Substitutions in a minibinder against CheW

Target, the purine-binding chemotaxis protein CheW from a Methylobacteriaceae bacterium: MSAGLANESSRRAASRSHEFVTISCADETFGLPVRAIRTVFRIERVTRVPRAPAEFVGLVNARGTIVPIFSLRRRLGLEPERAVVGALAIGLDRPGEAALLVDGVGDVVTLQGDLRVETPPHIGMARAGLISAVYRLDDRLLSILDIDALFRPYALSPVAA

Starting design, an 88-residue minibinder: MFSEKIITKEEYEKIMEQLEENYGVPPEEAKKIFKKAMKIIEKYPNIDEETIQEILEEIADEIEGMSLVEIQMLLYLFALLLKIQINQ

Structure prediction before any mutation:
Amino acid sequence: MSAGLANESSRRAASRSHEFVTISCADETFGLPVRAIRTVFRIERVTRVPRAPAEFVGLVNARGTIVPIFSLRRRLGLEPERAVVGALAIGLDRPGEAALLVDGVGDVVTLQGDLRVETPPHIGMARAGLISAVYRLDDRLLSILDIDALFRPYALSPVAA
Amino acid sequence: MFSEKIITKEEYEKIMEQLEENYGVPPEEAKKIFKKAMKIIEKYPNIDEETIQEILEEIADEIEGMSLVEIQMLLYLFALLLKIQINQ
Repeated sequence: MSAGLANESSRRAASRSHEFVTISCADETFGLPVRAIRTVFRIERVTRVPRAPAEFVGLVNARGTIVPIFSLRRRLGLEPERAVVGALAIGLDRPGEAALLVDGVGDVVTLQGDLRVETPPHIGMARAGLISAVYRLDDRLLSILDIDALFRPYALSPVAA
Repeated sequence: MFSEKIITKEEYEKIMEQLEENYGVPPEEAKKIFKKAMKIIEKYPNIDEETIQEILEEIADEIEGMSLVEIQMLLYLFALLLKIQINQ
């Protein structure tokens, strides 16, 4: 029994706490790892590109940086945002200067690894592929977006050699 | 034509390796995207607020009709090239 308690404590220590920023998209709330966020800004001007894929909103000059904007609503198959100018964008800390257009940015929450639960089955397989984890947060669940999955070019489509 | 004033051979090889790793593209396609990006960057020996907007508009023209994966590759490449040029 003591060995079992020591193993549980070791697993809890190895399952460190994680910081997430809550973000809103339509009626839903998601989490993004704080470490994945480079900046948050409002879109003042956008250069649109004709015949671009639906998820691609356009290009923004953010204080001298050319930033491609991708819509979370459109990526999730939701009704497109009503306006791009004035909307919030999250500049991501990953290769490229990509930013994610979101409806709102909320607080930072700290969640321990033991609050992680299985992804609910009613979410559907398409949405589940965009979620890296689900955590218990008070009396609700918080889905953590898989940023790499959001931006993954169809590398999971093996049709092309 | 590749311009040695913008990037070194080592930087070129590393960029091409990263394109293959991140996007799984054949070397021929990666070279095409690189040439497109270089043709735009070569026009702008100095980067300032006005030239950034001109570059942005040329990128917007270049990506018209591209697939999502092609747009991601080209913009990733521009981020790398512009970072190199600014650090010069």

The site was a largely nonpolar surface formed by target strand residues L59, I66, P68 and F70, with V49, P50, R51, P53 and F56 on a neighboring loop. The binder covered it with helices 3 and 4 and the loop between them. All structures and binding effects here came from computation, and none was measured. Each trial was built on and compared with the best design so far, called the template.

Trial 1. Y23W+V69Q+Q72E. Binder Q72 had hydrogen-bonded to the backbone of target F151, V69 had grazed target P153, and Y23, in helix 1, had no lasting contact. In this variant, predicted recognition of the target was far poorer, and it was dropped. No reliable binding pose emerged. Glutamate lacks glutamine's side-chain hydrogen-bond donor, a possible cause that could not be separated from the other substitutions.

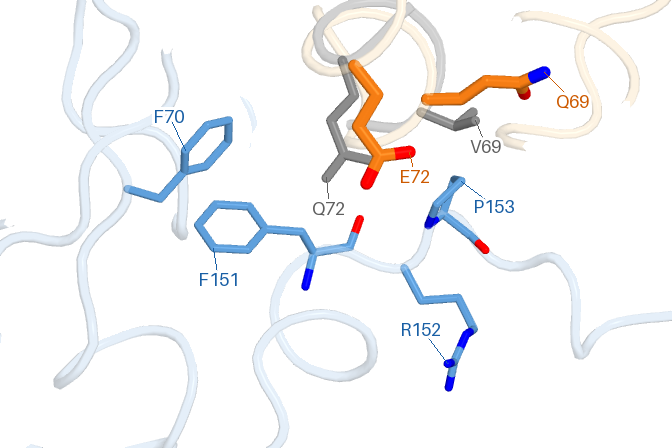
Q72E and V69Q overlaid on the template's pose near target F70, F151 and P153, with old side chains gray, new ones orange and target residues blue. Here and below, any dashes link polar atoms that lie close in one sampled model; the text follows the consensus of the predictions, so the two can differ.

Trial 2. A60Y+A79K. Binder A60, in helix 3, had lightly touched target T47, V49 and L59, while A79, in helix 4, just reached target E97. The variant was predicted to bind far less strongly and was set aside. Its placement on the target was uncertain. Tyrosine may have been too bulky for the space around position 60.

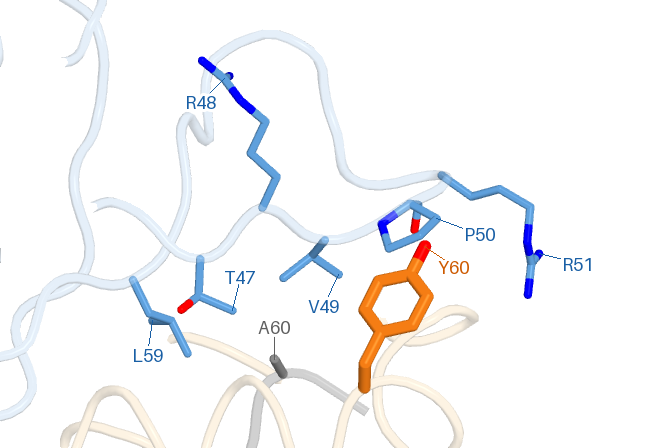
A60Y overlaid on the template's pose near target T47, V49 and L59.

Trial 3. E49Y+G65L+L75F. Binder L75, in helix 4, had rested against target L59 and P68. E49 had brushed target N61, and the loop residue G65 had skimmed target P50 and R51. Computed affinity stood far below that of the template, which was retained. No dependable contacts could be assigned. The loop may have needed glycine's flexibility, or a rigid ring may have fitted poorly at 75.

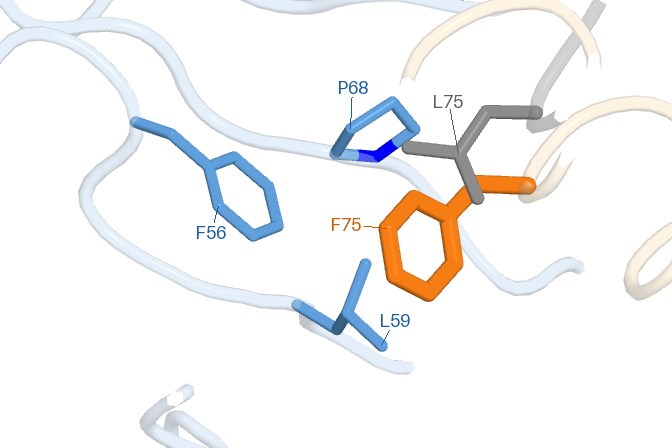
L75F with target F56, L59 and P68.

Trial 4. L68W+V69L+Y76F. Along binder helix 4, L68 had contacted target P53 and F70, V69 had grazed P153, and Y76 had covered P95 and G96. The modelled effect on binding was about neutral, so the template stayed. W68 kept both partners and added target P153 and Y154, L69 settled against P153, and F76 retained only P95. Binder E64 shifted its packing from target P50 to V49. The wider reach brought no evident net benefit.

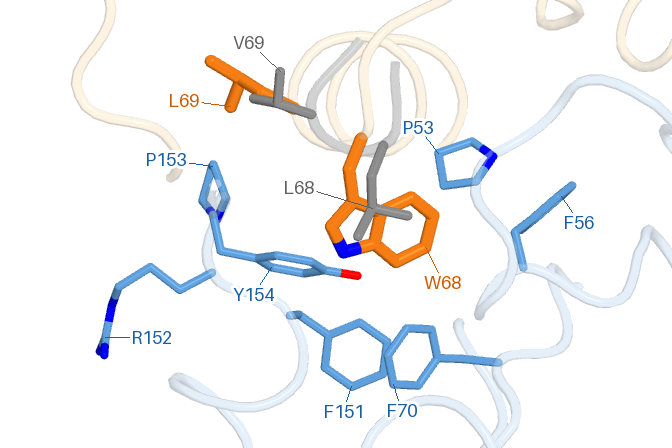
L68W and V69L with target P53, F70, P153 and Y154.

Trial 5. V69Y+Q72V. Binder V69 had lain at the margin by target P153, and Q72 had bonded to the target backbone at F151. Note: this pair was expected to weaken the complex greatly, and it was not kept. No convincing pose was found. Valine cannot form that side-chain hydrogen bond, which suggested a role for Q72, although position 69 had also changed, as in trial 1.

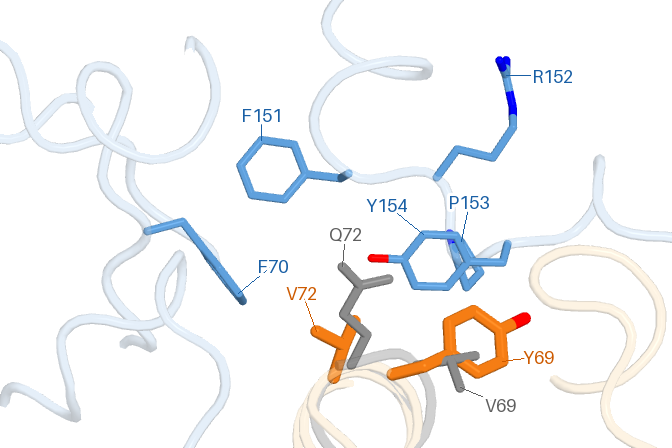
V69Y and Q72V overlaid on the template's pose near target F70, F151 and P153.

Trial 6. I52F+A60G+L68V. Binder I52 had sat against target N61 and G64, A60 had lightly met T47, V49 and L59, and L68 had leaned on P53 and F70. The variant was predicted to be a far worse binder than the template and was discarded. Its bound arrangement remained unresolved. Glycine and valine favor helices less than the residues they replaced, and the shorter valine may also have fallen short of target F70.

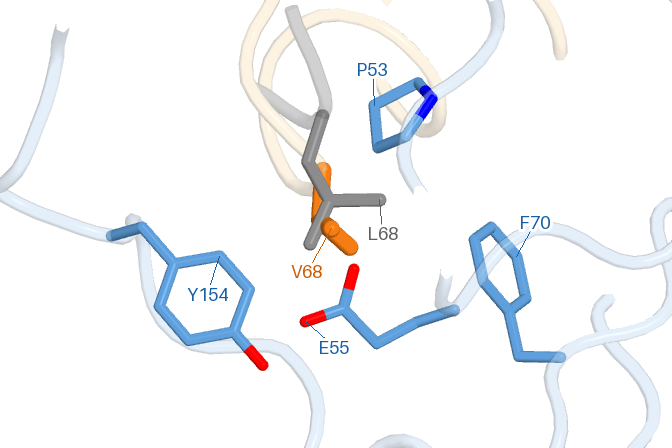
L68V with target P53, E55, F70 and Y154.

Trial 7. E49W+E64I+Y76W. Binder E64, in the loop, had lain against target P50 and R51 and formed a salt bridge with the latter. E49 had only brushed target N61, and Y76 had covered target P95 and G96. In this variant, modelled recognition was much poorer, leaving the template in place. There was no trustworthy pose. Isoleucine removed the charge that paired with R51, a plausible cost, though either tryptophan could also have crowded the interface.

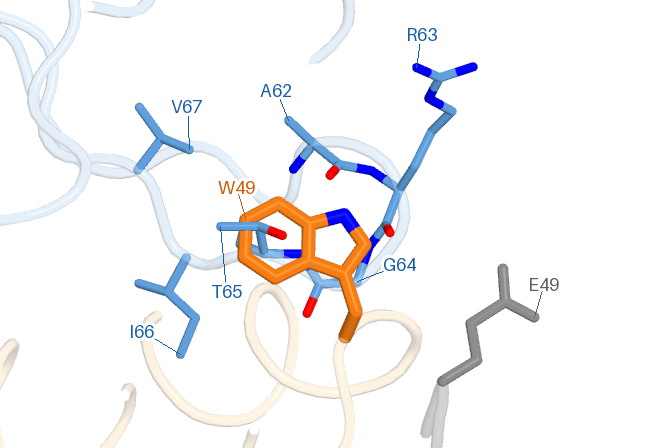
E49W overlaid on the template's pose near target A62, R63, G64 and T65.

Trial 8. L56I+I63L+Y76F. In binder helix 3, L56 had contacted target T47, L59, V60, N61 and I66, and I63 had met V49 and F56. Binder Y76 had lain over target P95 and G96. The variant was predicted to bind more strongly and became the template. I56 gave up V60, L63 kept both partners, and F76 lost G96. Elsewhere, binder I52, Q72 and A79 gained packing against target T65, F70 and E97, respectively. Subtle reshaping of nonpolar side chains may have seated both helices better, but no single substitution could be credited.

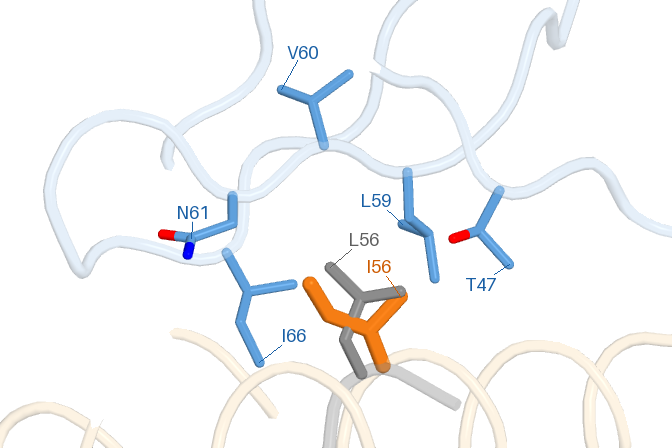
L56I with target T47, L59, V60, N61 and I66.

Trial 9. L68M+L75M. In the new template, binder L68 had touched target P53, E55 and F70, and L75 had touched F56, L59 and P68. Predicted affinity stood above that of the template, and both methionines were carried forward. M68 added target F56, while M75 relinquished it and kept L59 and P68. Binder I59 now reached target I66, and binder L63 reached target L59. Flexible, unbranched methionine may have conformed to this surface and let helix 3 settle closer.

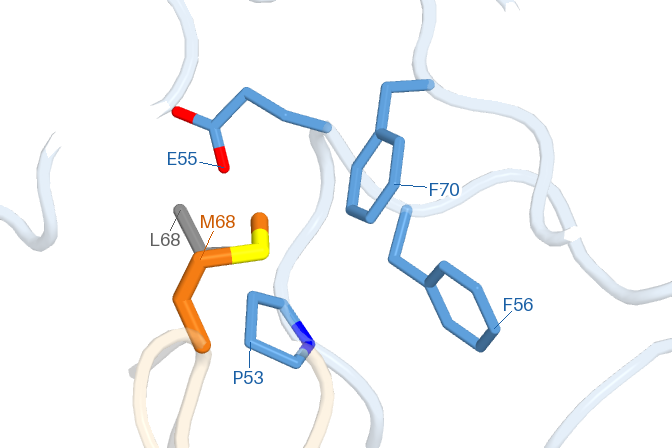
L68M with target P53, E55, F56 and F70.

Trial 10. Q53W+I56S+K83N. Binder Q53 had rested on target R45 and hydrogen-bonded to T47, and I56 had nestled among T47, L59, N61 and I66. Binder K83 had formed a salt bridge with target E97, close to the like-charged R38. The computed effect on binding was strongly detrimental, and the template was retained. No clear pose resulted. Small, polar serine probably left the nonpolar center poorly filled, while the other substitutions put two polar links at risk.

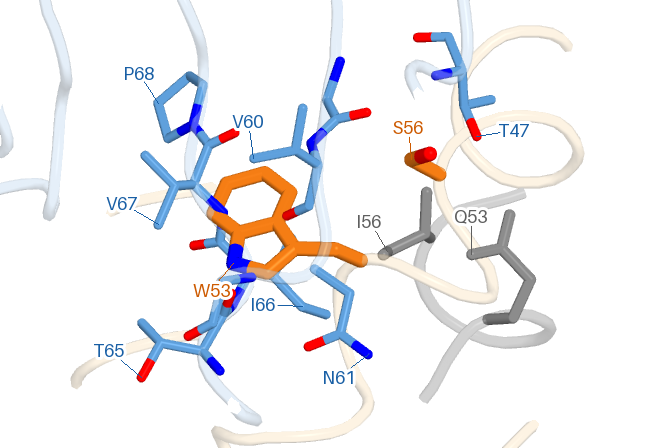
Q53W and I56S overlaid on the template's pose near target T47, L59, N61 and I66.

Trial 11. I59P+E64Q+F76W. Binder I59 had contacted target L59 and I66, E64 had paired with R51, and F76, in this template, had covered both P95 and G96. Note: these substitutions were expected to weaken the complex severely and were dropped. The variant could not be placed reliably. Proline likely disrupted helix 3. As in trial 7, loss of the charge at 64 coincided with tryptophan at 76, so their effects remained entangled.

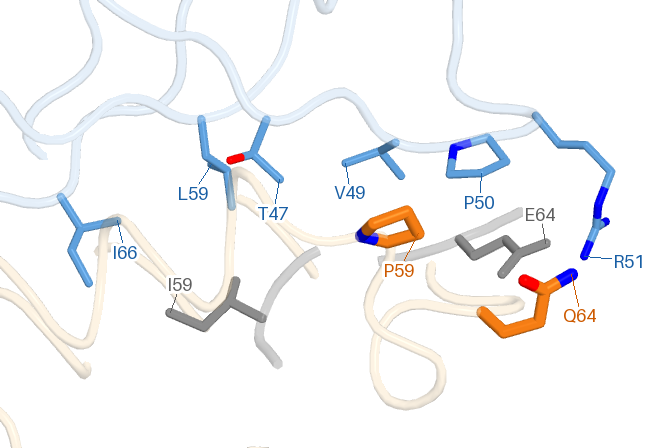
E64Q and I59P overlaid on the template's pose near target P50, R51, L59 and I66.

Trial 12. T51N+M68F+A79R. Binder M68 had touched target P53, E55, F56 and F70, A79 had met G96 and E97, and T51 had no persistent partner. The variant was modelled as about as good a binder as the template and was not adopted. N51 stayed out of contact, and F68 exchanged target E55 and F56 for F151. R79 formed a salt bridge with target E97 and a hydrogen bond to the backbone of target I66, where binder F78 took over from L82. The cost of stripping water from arginine may have offset its new bonds.

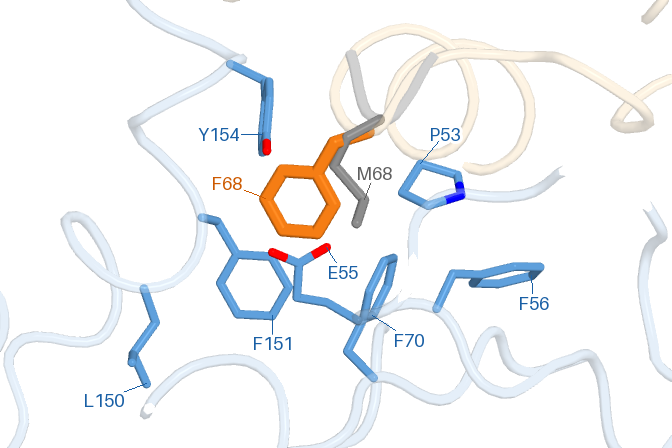
M68F with target P53, E55, F56, F70 and F151.

Trial 13. I47L+M68F. Binder I47, in a loop, had made no lasting contact, while M68 had spanned target P53, E55, F56 and F70. In this variant, predicted recognition was essentially intact, and the template stayed. L47 remained off the interface, and F68 again met target P53, F70 and F151. This cleaner comparison suggested that phenylalanine traded contacts roughly evenly with methionine.

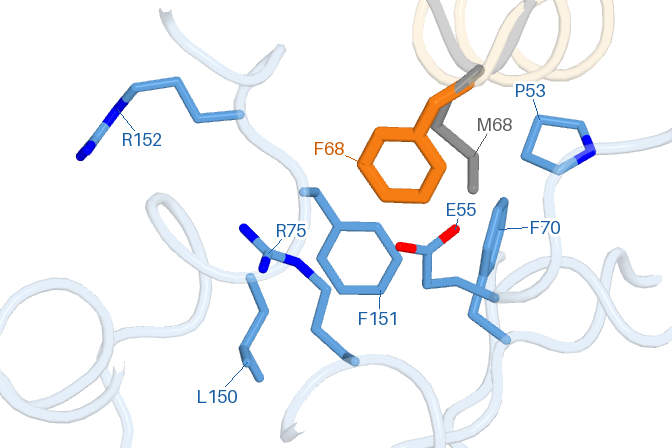
M68F with target P53, E55, F70 and F151.

Trial 14. I56L+L77I+K83V. Binder I56 had contacted target T47, L59, N61 and I66, K83 had paired with E97 near R38, and L77 had no regular partner. The variant was predicted to bind about as strongly and was not carried forward. L56 regained target V60, while I77 and V83 made no stable contact. Binder Q53 lost its hydrogen bond to target T47, and Q72 its packing against target F70. Leucine thus seemed acceptable at 56, and relief of repulsion from R38 may have balanced the lost salt bridge.

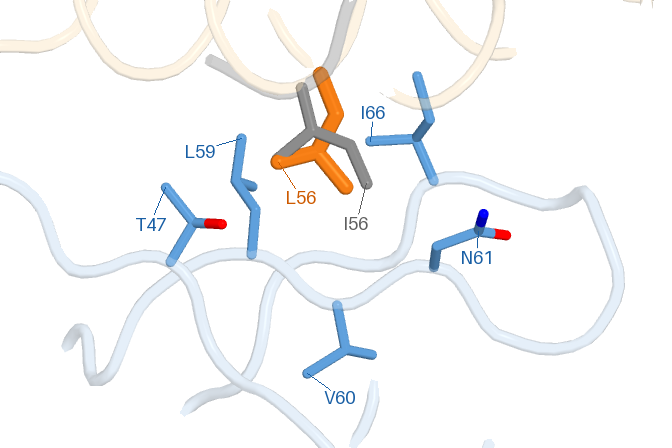
I56L with target T47, L59, V60, N61 and I66.

Trial 15. I56P+M66V. Binder I56 had occupied the patch around target L59 and I66, and loop residue M66 had skimmed target R51, A52 and P53. Computed affinity stood far below that of the template, and the variant was discarded. No credible pose was obtained. Proline lacks the backbone hydrogen-bond donor that a helix needs and probably distorted helix 3, though a cost from M66V could not be excluded.

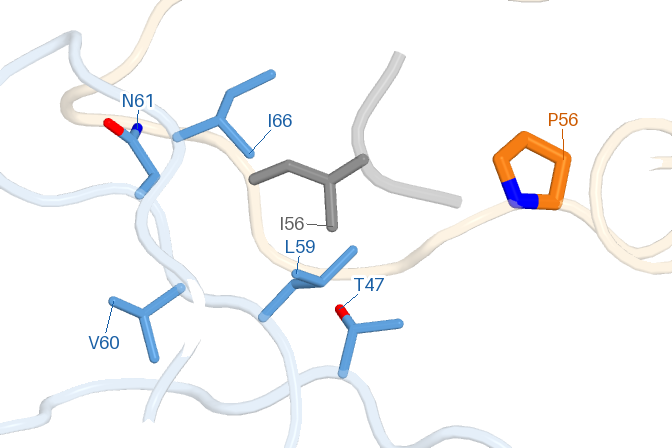
I56P overlaid on the template's pose near target T47, L59, N61 and I66.

The best design came from trial 9 and carried L56I+I63L+L68M+L75M+Y76F. It was predicted to bind far better than the start, with a confidently modelled interface.

Final sequence: MFSEKIITKEEYEKIMEQLEENYGVPPEEAKKIFKKAMKIIEKYPNIDEETIQEIIEEIADELEGMSMVEIQMLMFLFALLLKIQINQ

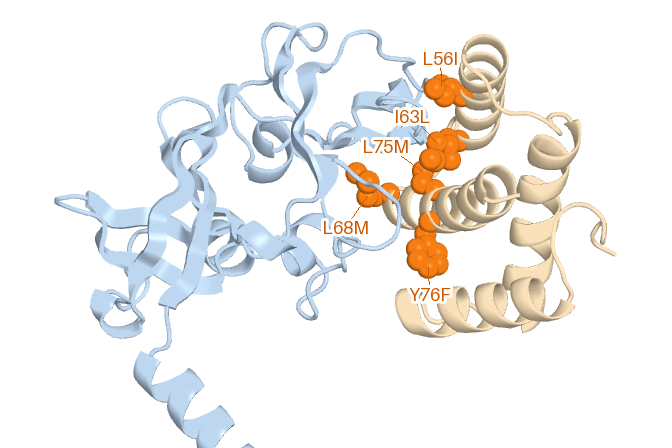
The final complex, with the target pale blue, the binder pale orange and side chains that differ from the start as orange spheres.

The predictions favored a continuous nonpolar face on two intact helices. On binder helix 3, aliphatic residues at 52, 55, 56, 59 and 63 covered target I66, L59, V49 and F56, with isoleucine or leucine serving at 56. On helix 4, methionines at 68 and 75 were favored as a pair, accompanied by I71 against target P53 and F56 and by F76 over target P95. Position 68 also accommodated aromatic rings.

Around that face, the favored designs kept binder E64 opposite target R51, Q72 bonded to the backbone of target F151, and G65, which in the final model made a backbone hydrogen bond with target P50. Salt bridges to target E97 appeared optional. The predictions argued against proline in helix 3, serine at 56, replacing A60 with tyrosine or glycine, tryptophan at 76, and removing E64 or Q72, although each warning rested on substitutions made in combination.